Scientist: The target is a pyridoxamine 5'-phosphate oxidase N-terminal domain-containing protein from Sporomusaceae.

Target sequence: MTNETQCTKSLITINSEIKDVILASPFIALASVSETGQPHLIVVGKVKEIRDDSHLVFGVYKMDVTRQNLSQTGDLQVVAVSGKVGYRFTGKAVVQDSELVFSIHQVDTLL

Starting minibinder sequence: MKFKFNGYGIEIEIDGDDLSPEDAEELIRAFYDLVTETVKRHNGKISSEEIKELLEAIKKMLES

Predicted structure:
Amino acid sequence: MTNETQCTKSLITINSEIKDVILASPFIALASVSETGQPHLIVVGKVKEIRDDSHLVFGVYKMDVTRQNLSQTGDLQVVAVSGKVGYRFTGKAVVQDSELVFSIHQVDTLL
Amino acid sequence: MKFKFNGYGIEIEIDGDDLSPEDAEELIRAFYDLVTETVKRHNGKISSEEIKELLEAIKKMLES
């Protein structure tokens, strides 16, 4: 299916180098924002799953504020770092069935 | 141990049991990037001076 029927940002499929950094990262940092622009930053130990090379799945343990922010804005930024290499992922997330499912729309290199 | 910070319109929660002292520089880099990008998306509600104070607080927590 082509993505030419929409004017929004397309889903990004990440390569093996990026996946390796995500899986090797000692932690994953998440930033959500409320409707009023208040950021909420948390750290999780690891991603639960890299689904279809385009989604990052996290558990929702101790994520009450993050869940509320996502219900309002859906915006999430995610950072993974391994040594000298790091990536920031920008996109949308929803909470479904006790999972946070993050769709990758943009990838930037930190270093 | 847990680090919780609420200031400058930002809330941060870090579970220290998941981190080692070796992770400190990576964590500071990740948080600097995330705070900077979040502020850009929401009209810069935190000043650069406040970002520096936030990162110093995190740095002191990791050094203790």

Colleague: All structures and binding outcomes here are computed predictions, and none has been measured.

Scientist: The first step puts serine in place of Asp23, a binder helix residue that rests against the target's Pro26 and Phe27. What happens?

Colleague: It performs about the same in silico, so the starting design stays. Serine touches the same target loop residues, which suggests that this contact doesn't need a negative charge.

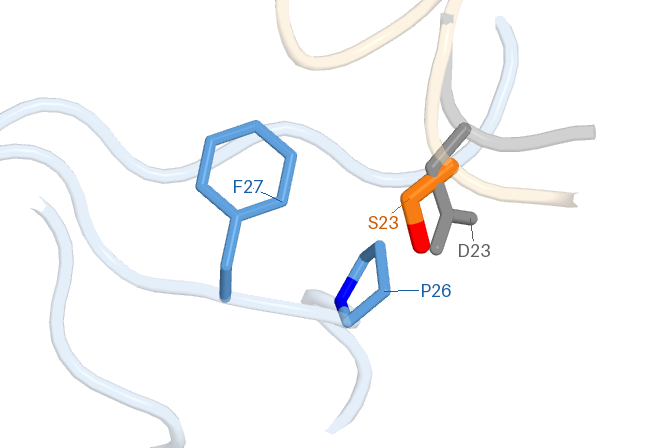
Serine (orange) in place of the binder's Asp23 (gray), with the target's Pro26 and Phe27 in blue. Dashes in these pictures mark polar contacts in a single prediction; the text follows the consensus of the predictions, so the two can differ.

Scientist: What about isoleucine in place of both Glu13 and Leu27? Glu13, on the binder's second strand, touches the target's His40 and pairs backbones with its Leu41. Leu27, on the helix, meets the target's Phe27.

Colleague: That pair underperforms the start in silico. The variant can't be placed reliably on the target, so contacts don't tell us which swap is responsible.

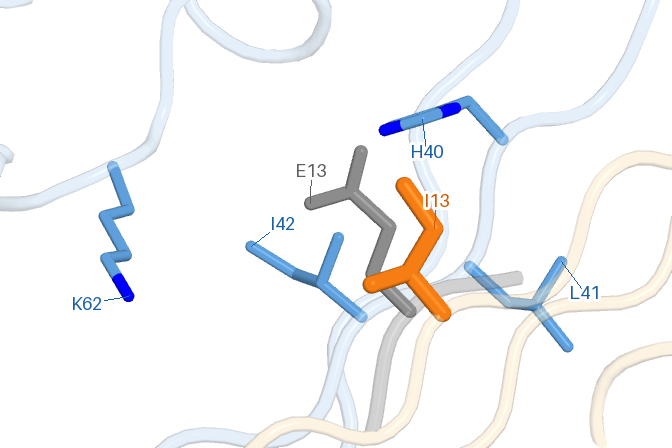
Isoleucine in place of Glu13, with the target's His40, Leu41, Ile42 and Lys62.

Scientist: And histidine in place of Ile14, a second-strand residue that only grazes the target's Val43?

Colleague: By the model, it is less likely to bind than the start, and its position on the target is uncertain. So faint a contact hardly explains that. Isoleucine favors strands and may help hold the binder's own shape.

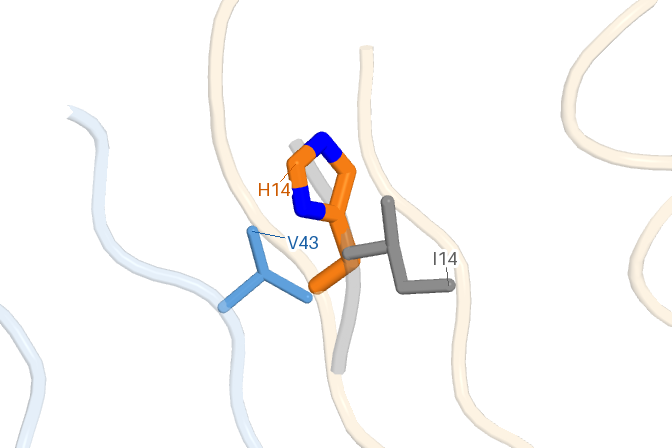
Histidine in place of Ile14, with the target's Val43.

Scientist: Take valine in place of Glu13, by the target's His40 and Leu41, with aspartate in place of Glu26. That helix glutamate touches the target's Phe27 and Val81 and hydrogen bonds to its Gly83 backbone.

Colleague: Together they underperform the start in silico. Val13 now touches the target's Ile42 and pairs backbones with its Val43, while the binder's Glu11 loses its backbone bond to the target's Pro39. Asp26 keeps the nonpolar contacts, but neither it nor the binder's Arg29 bonds to Gly83 any longer. The altered pairing and lost bonds may outweigh some new packing elsewhere.

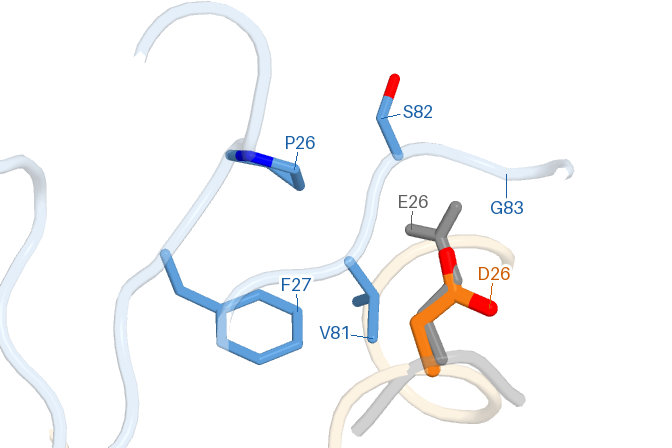
Aspartate in place of Glu26, with the target's Phe27, Val81 and Gly83.

Scientist: On the helix, how about methionine in place of Arg29 and tyrosine in place of Ala30? The arginine bonds to the target's Gly83 backbone, and the alanine sits against its Phe27 and Val79.

Colleague: The model makes this far less likely to bind than the start. No dependable bound arrangement emerges. Tyrosine may be too large for the space alanine occupies, though the arginine's loss could also matter.

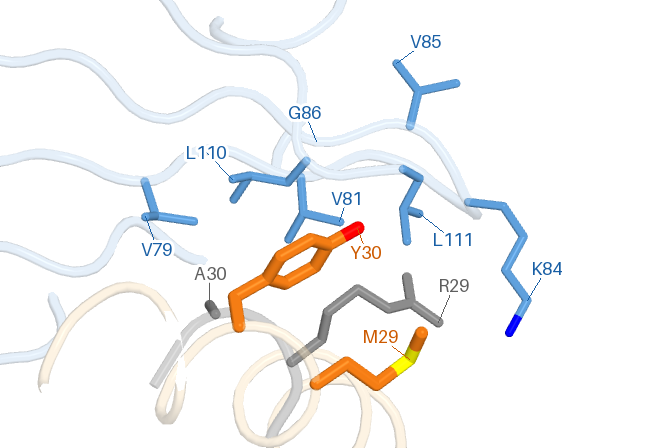
Methionine in place of Arg29 and tyrosine in place of Ala30, with the target's Val79, Val81 and Leu110.

Scientist: Suppose tyrosine in place of Ala30, by the target's Phe27 and Val79, comes with valine in place of Glu13, by its His40 and Leu41?

Colleague: This also underperforms the start by a wide margin in silico, with no trustworthy placement. Both tyrosine variants fare badly, which fits crowding at binder position 30, but neither isolates that swap.

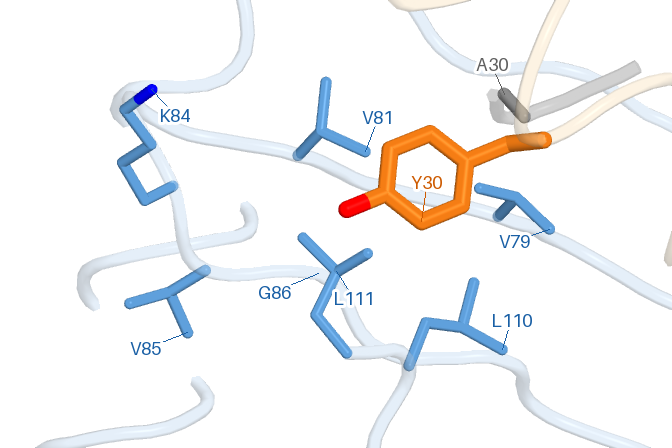
Tyrosine in place of Ala30, with the target's Val79, Val81 and Leu110.

Scientist: What does aspartate in place of Ile12 do? That second-strand isoleucine lies against the target's Leu41.

Colleague: Binding becomes far less likely than for the start, by the model, and the complex is uncertain. A charge beside leucine probably gives up water without gaining a partner, and aspartate is also a poor strand former.

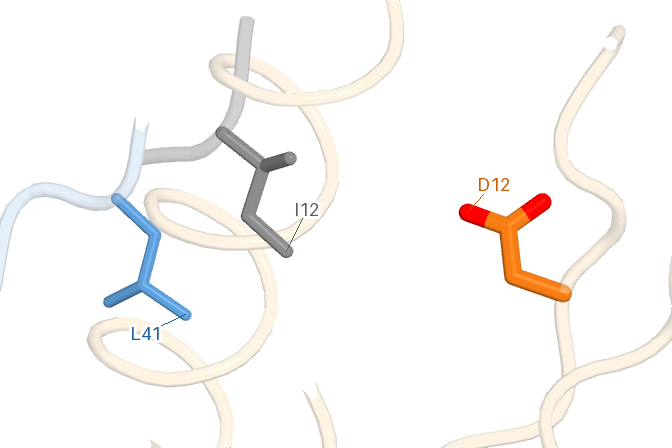
Aspartate in place of Ile12, laid onto the earlier design's pose, with the target's Leu41.

Scientist: And methionine in place of Leu19, in a binder loop touching the target's Phe27?

Colleague: It comes out level with the start in silico and isn't kept. Methionine still meets Phe27. The binder's Ile14 and Leu34 gain packing, while its Glu26 and Ala30 lose touch with Phe27. Either flexible nonpolar side chain seems to serve.

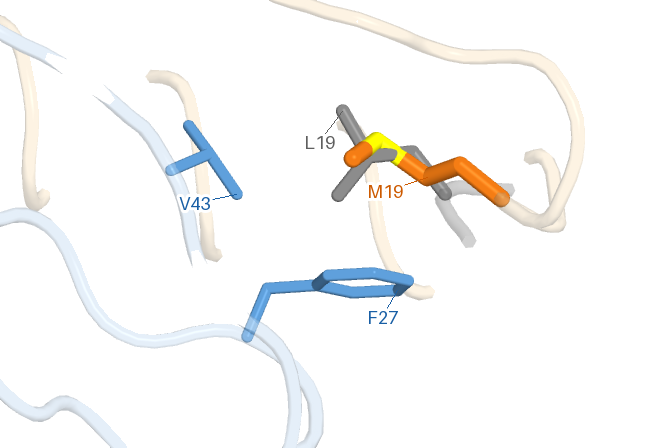
Methionine in place of Leu19, with the target's Phe27 and Val43.

Scientist: What about isoleucine in place of Glu13 alone, where the glutamate meets the target's His40 and Leu41?

Colleague: It greatly underperforms the start in silico, with no reliable bound structure. So this swap is harmful without any change at binder position 27. Isoleucine usually suits strands, so the cause may be its branched bulk or the loss of a polar group beside the target's His40.

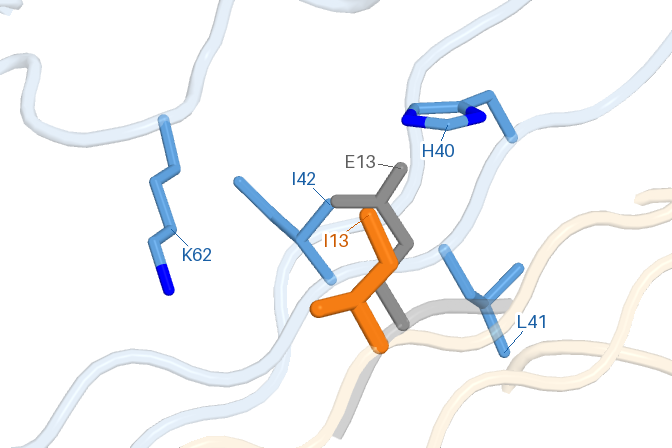
Isoleucine in place of Glu13, with the target's His40, Leu41, Ile42 and Lys62.

Scientist: The next step puts isoleucine in place of Gly44, in the loop after the binder's helix. The glycine has no consistent contact with the target.

Colleague: This outperforms the start by a large margin in silico and becomes the best design so far. Ile44 reaches the target's Pro39, probably covering nonpolar ring surface that glycine cannot. The helix contacts shift too: the binder's Asp33 bonds to the target's Leu111 backbone, and Arg29 trades its Gly83 bond for contact with the target's Leu110.

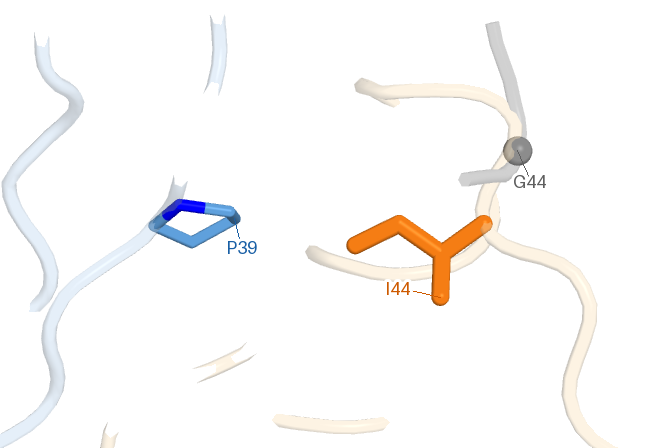
Isoleucine in place of Gly44, with the target's Pro39.

Scientist: With Ile44 carried forward, what about phenylalanine in place of Gly9? That binder loop residue just brushes the target's Gln38 and Pro39.

Colleague: By the model, it is much less likely to bind than the best design so far. Phe9 makes a backbone hydrogen bond to Gln38, but despite other gains, the binder's Ile12 loses the target's Leu41, and its helix loses packing against the target's Leu110 and Leu111. Glycine may permit a turn that seats the second strand.

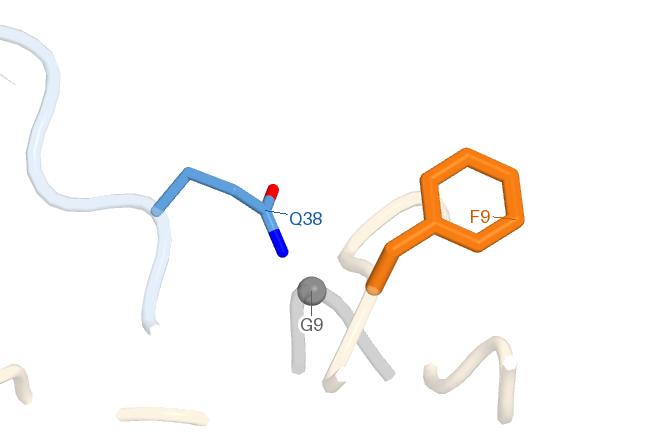
Phenylalanine in place of Gly9, with the target's Gln38.

Scientist: Consider histidine in place of Glu11 with tryptophan in place of Glu13. Both strand glutamates touch the target's His40 and pair with its Leu41 backbone. Glu11 also hydrogen bonds to His40, pairs with the target's Pro39 and touches its Gln38.

Colleague: In silico, the pair badly underperforms the best design so far and can't be positioned with confidence. Two rings may crowd His40 and disturb the strand pairing, though their effects can't be separated.

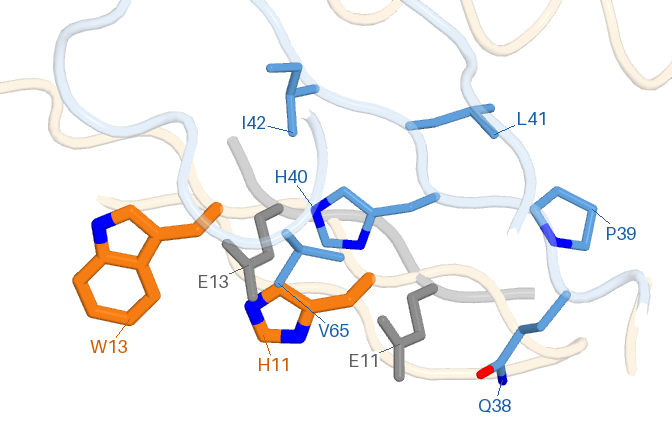
Histidine in place of Glu11 and tryptophan in place of Glu13, laid onto the earlier design's pose, with the target's Pro39, His40 and Leu41.

Scientist: And leucine in place of Glu26? This helix glutamate now lies against the target's Pro26, Phe27, Val81 and Gly83, and bonds to the Gly83 backbone.

Colleague: The model finds it more likely to bind, so Leu26 joins Ile44 in the best design so far. Leucine gives up Gly83 but keeps the target's Pro26, Phe27 and Val81. That patch is nonpolar and probably suits a hydrocarbon better than a charge, which also fits the earlier pair containing aspartate here.

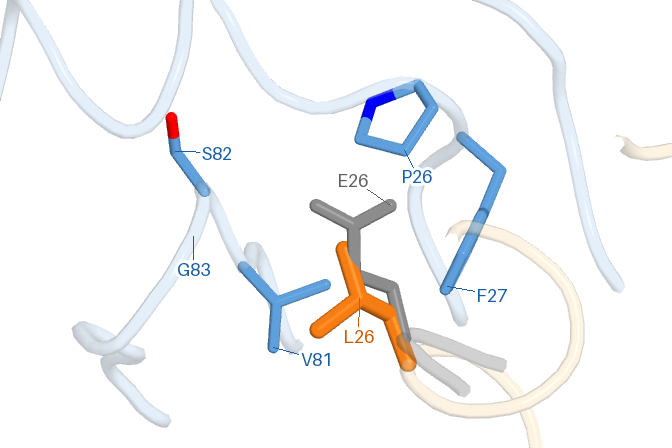
Leucine in place of Glu26, with the target's Pro26, Phe27, Val81 and Gly83.

Scientist: How does alanine in place of Gly9 fare, where the glycine lightly touches the target's Gln38 and Pro39?

Colleague: It underperforms the best design so far heavily in silico. Like phenylalanine, it gains a backbone bond to Gln38 while the binder's Ile12 loses the target's Leu41. Since even a methyl group does this, the loop probably needs a backbone shape that glycine adopts most easily.

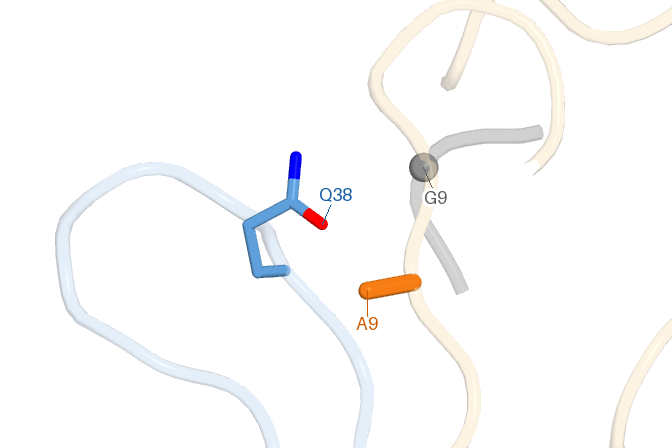
Alanine in place of Gly9, with the target's Gln38.

Scientist: What about aspartate in place of Asn6, on the binder's first strand? The asparagine scarcely reaches the target's Gln38.

Colleague: It is about as likely to bind as the best design so far, by the model, so Asn6 stays. The contact remains marginal, which may be why the added charge matters little.

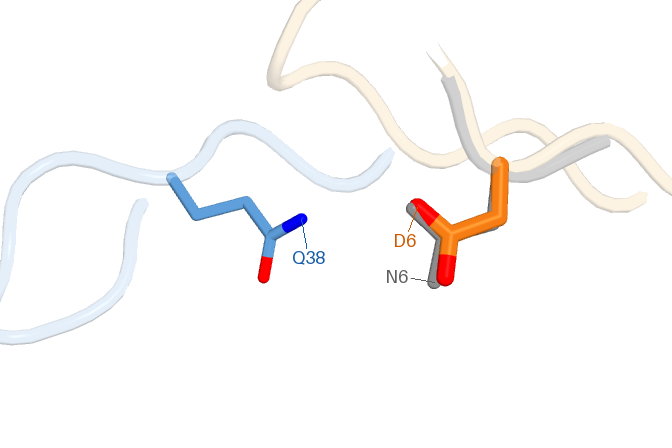
Aspartate in place of Asn6, with the target's Gln38.

Scientist: Take serine in place of Glu11 with valine in place of Thr38. The glutamate touches the target's Gln38, bonds to its His40 and pairs with its Pro39 and Leu41. The helix threonine leans on that same proline.

Colleague: The combination outperforms the best design so far in silico, and both swaps are kept. Ser11 retains the pairing and the His40 bond and adds a hydrogen bond to the Pro39 backbone. Val38 stays against Pro39, joined by the binder's His42, and Asn6 now bonds to the target's Gln38. A short hydroxyl may suit the strand edge, and valine the proline ring, but neither can take the credit alone. The binder's Ile12 loses Leu41 here too, so that loss alone can't explain the Gly9 results.

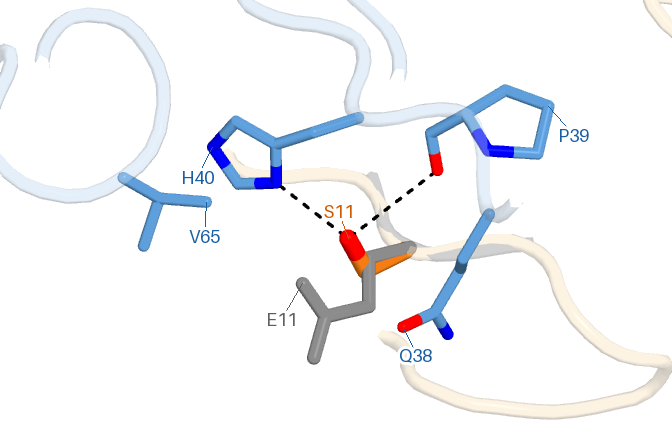
Serine in place of Glu11, with the target's Gln38, Pro39 and His40.

Scientist: And tryptophan in place of Arg29, a helix residue that now only skims the target's Gly83 and Leu111?

Colleague: It roughly matches the best design so far in silico, so Arg29 stays. Tryptophan spreads across the target's Val81, Lys84, Val85, Gly86, Leu110 and Leu111. The contacts don't explain why all that packing brings no gain.

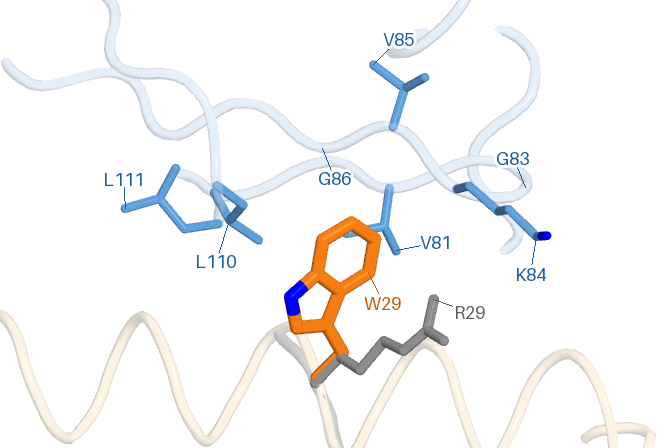
Tryptophan in place of Arg29, with the target's Val81, Lys84, Val85, Leu110 and Leu111.

Scientist: Which design is best overall?

Colleague: The one carrying Ser11, Leu26, Val38 and Ile44. By the model, it is far more likely to bind than the start, and its interface is predicted with confidence.

Its sequence: MKFKFNGYGISIEIDGDDLSPEDAELLIRAFYDLVTEVVKRHNIKISSEEIKELLEAIKKMLES

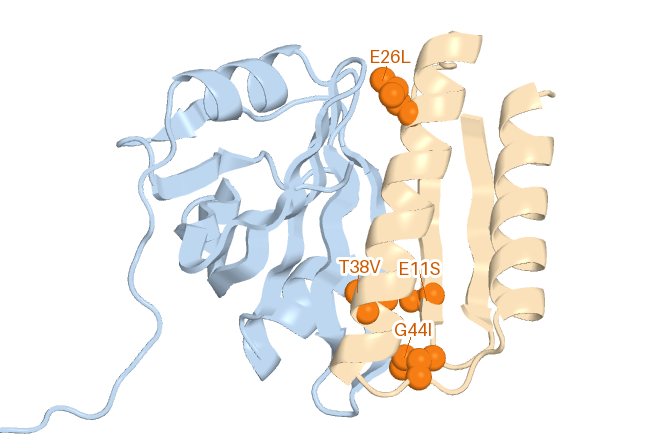
The whole final complex, with the target pale blue, the binder pale orange and the side chains that differ from the start as orange spheres.

Scientist: So what does this target want from a binder?

Colleague: The predictions favor a strand that pairs with the target's Pro39 and Leu41 backbone through binder positions 11 and 13, with serine and glutamate there in the best design. They also favor nonpolar cover for Pro39, most clearly from the binder's Ile44, with Val38 alongside.

On the helix, they favor leucine at position 26 against the target's Pro26, Phe27 and Val81. The binder's Phe31 and Leu34 cover the nonpolar sheet around the target's Leu41, while its Asp33 and Glu37 form salt bridges with the target's Arg88, though no step tests those positions.

The predictions argue for keeping the binder's Gly9, Ile12 and Ile14, and probably a small residue at 30. They argue against a side chain at 9, a negative charge at 12, histidine at 14 and isoleucine at 13, where valine and tryptophan also fare poorly in combination with other swaps.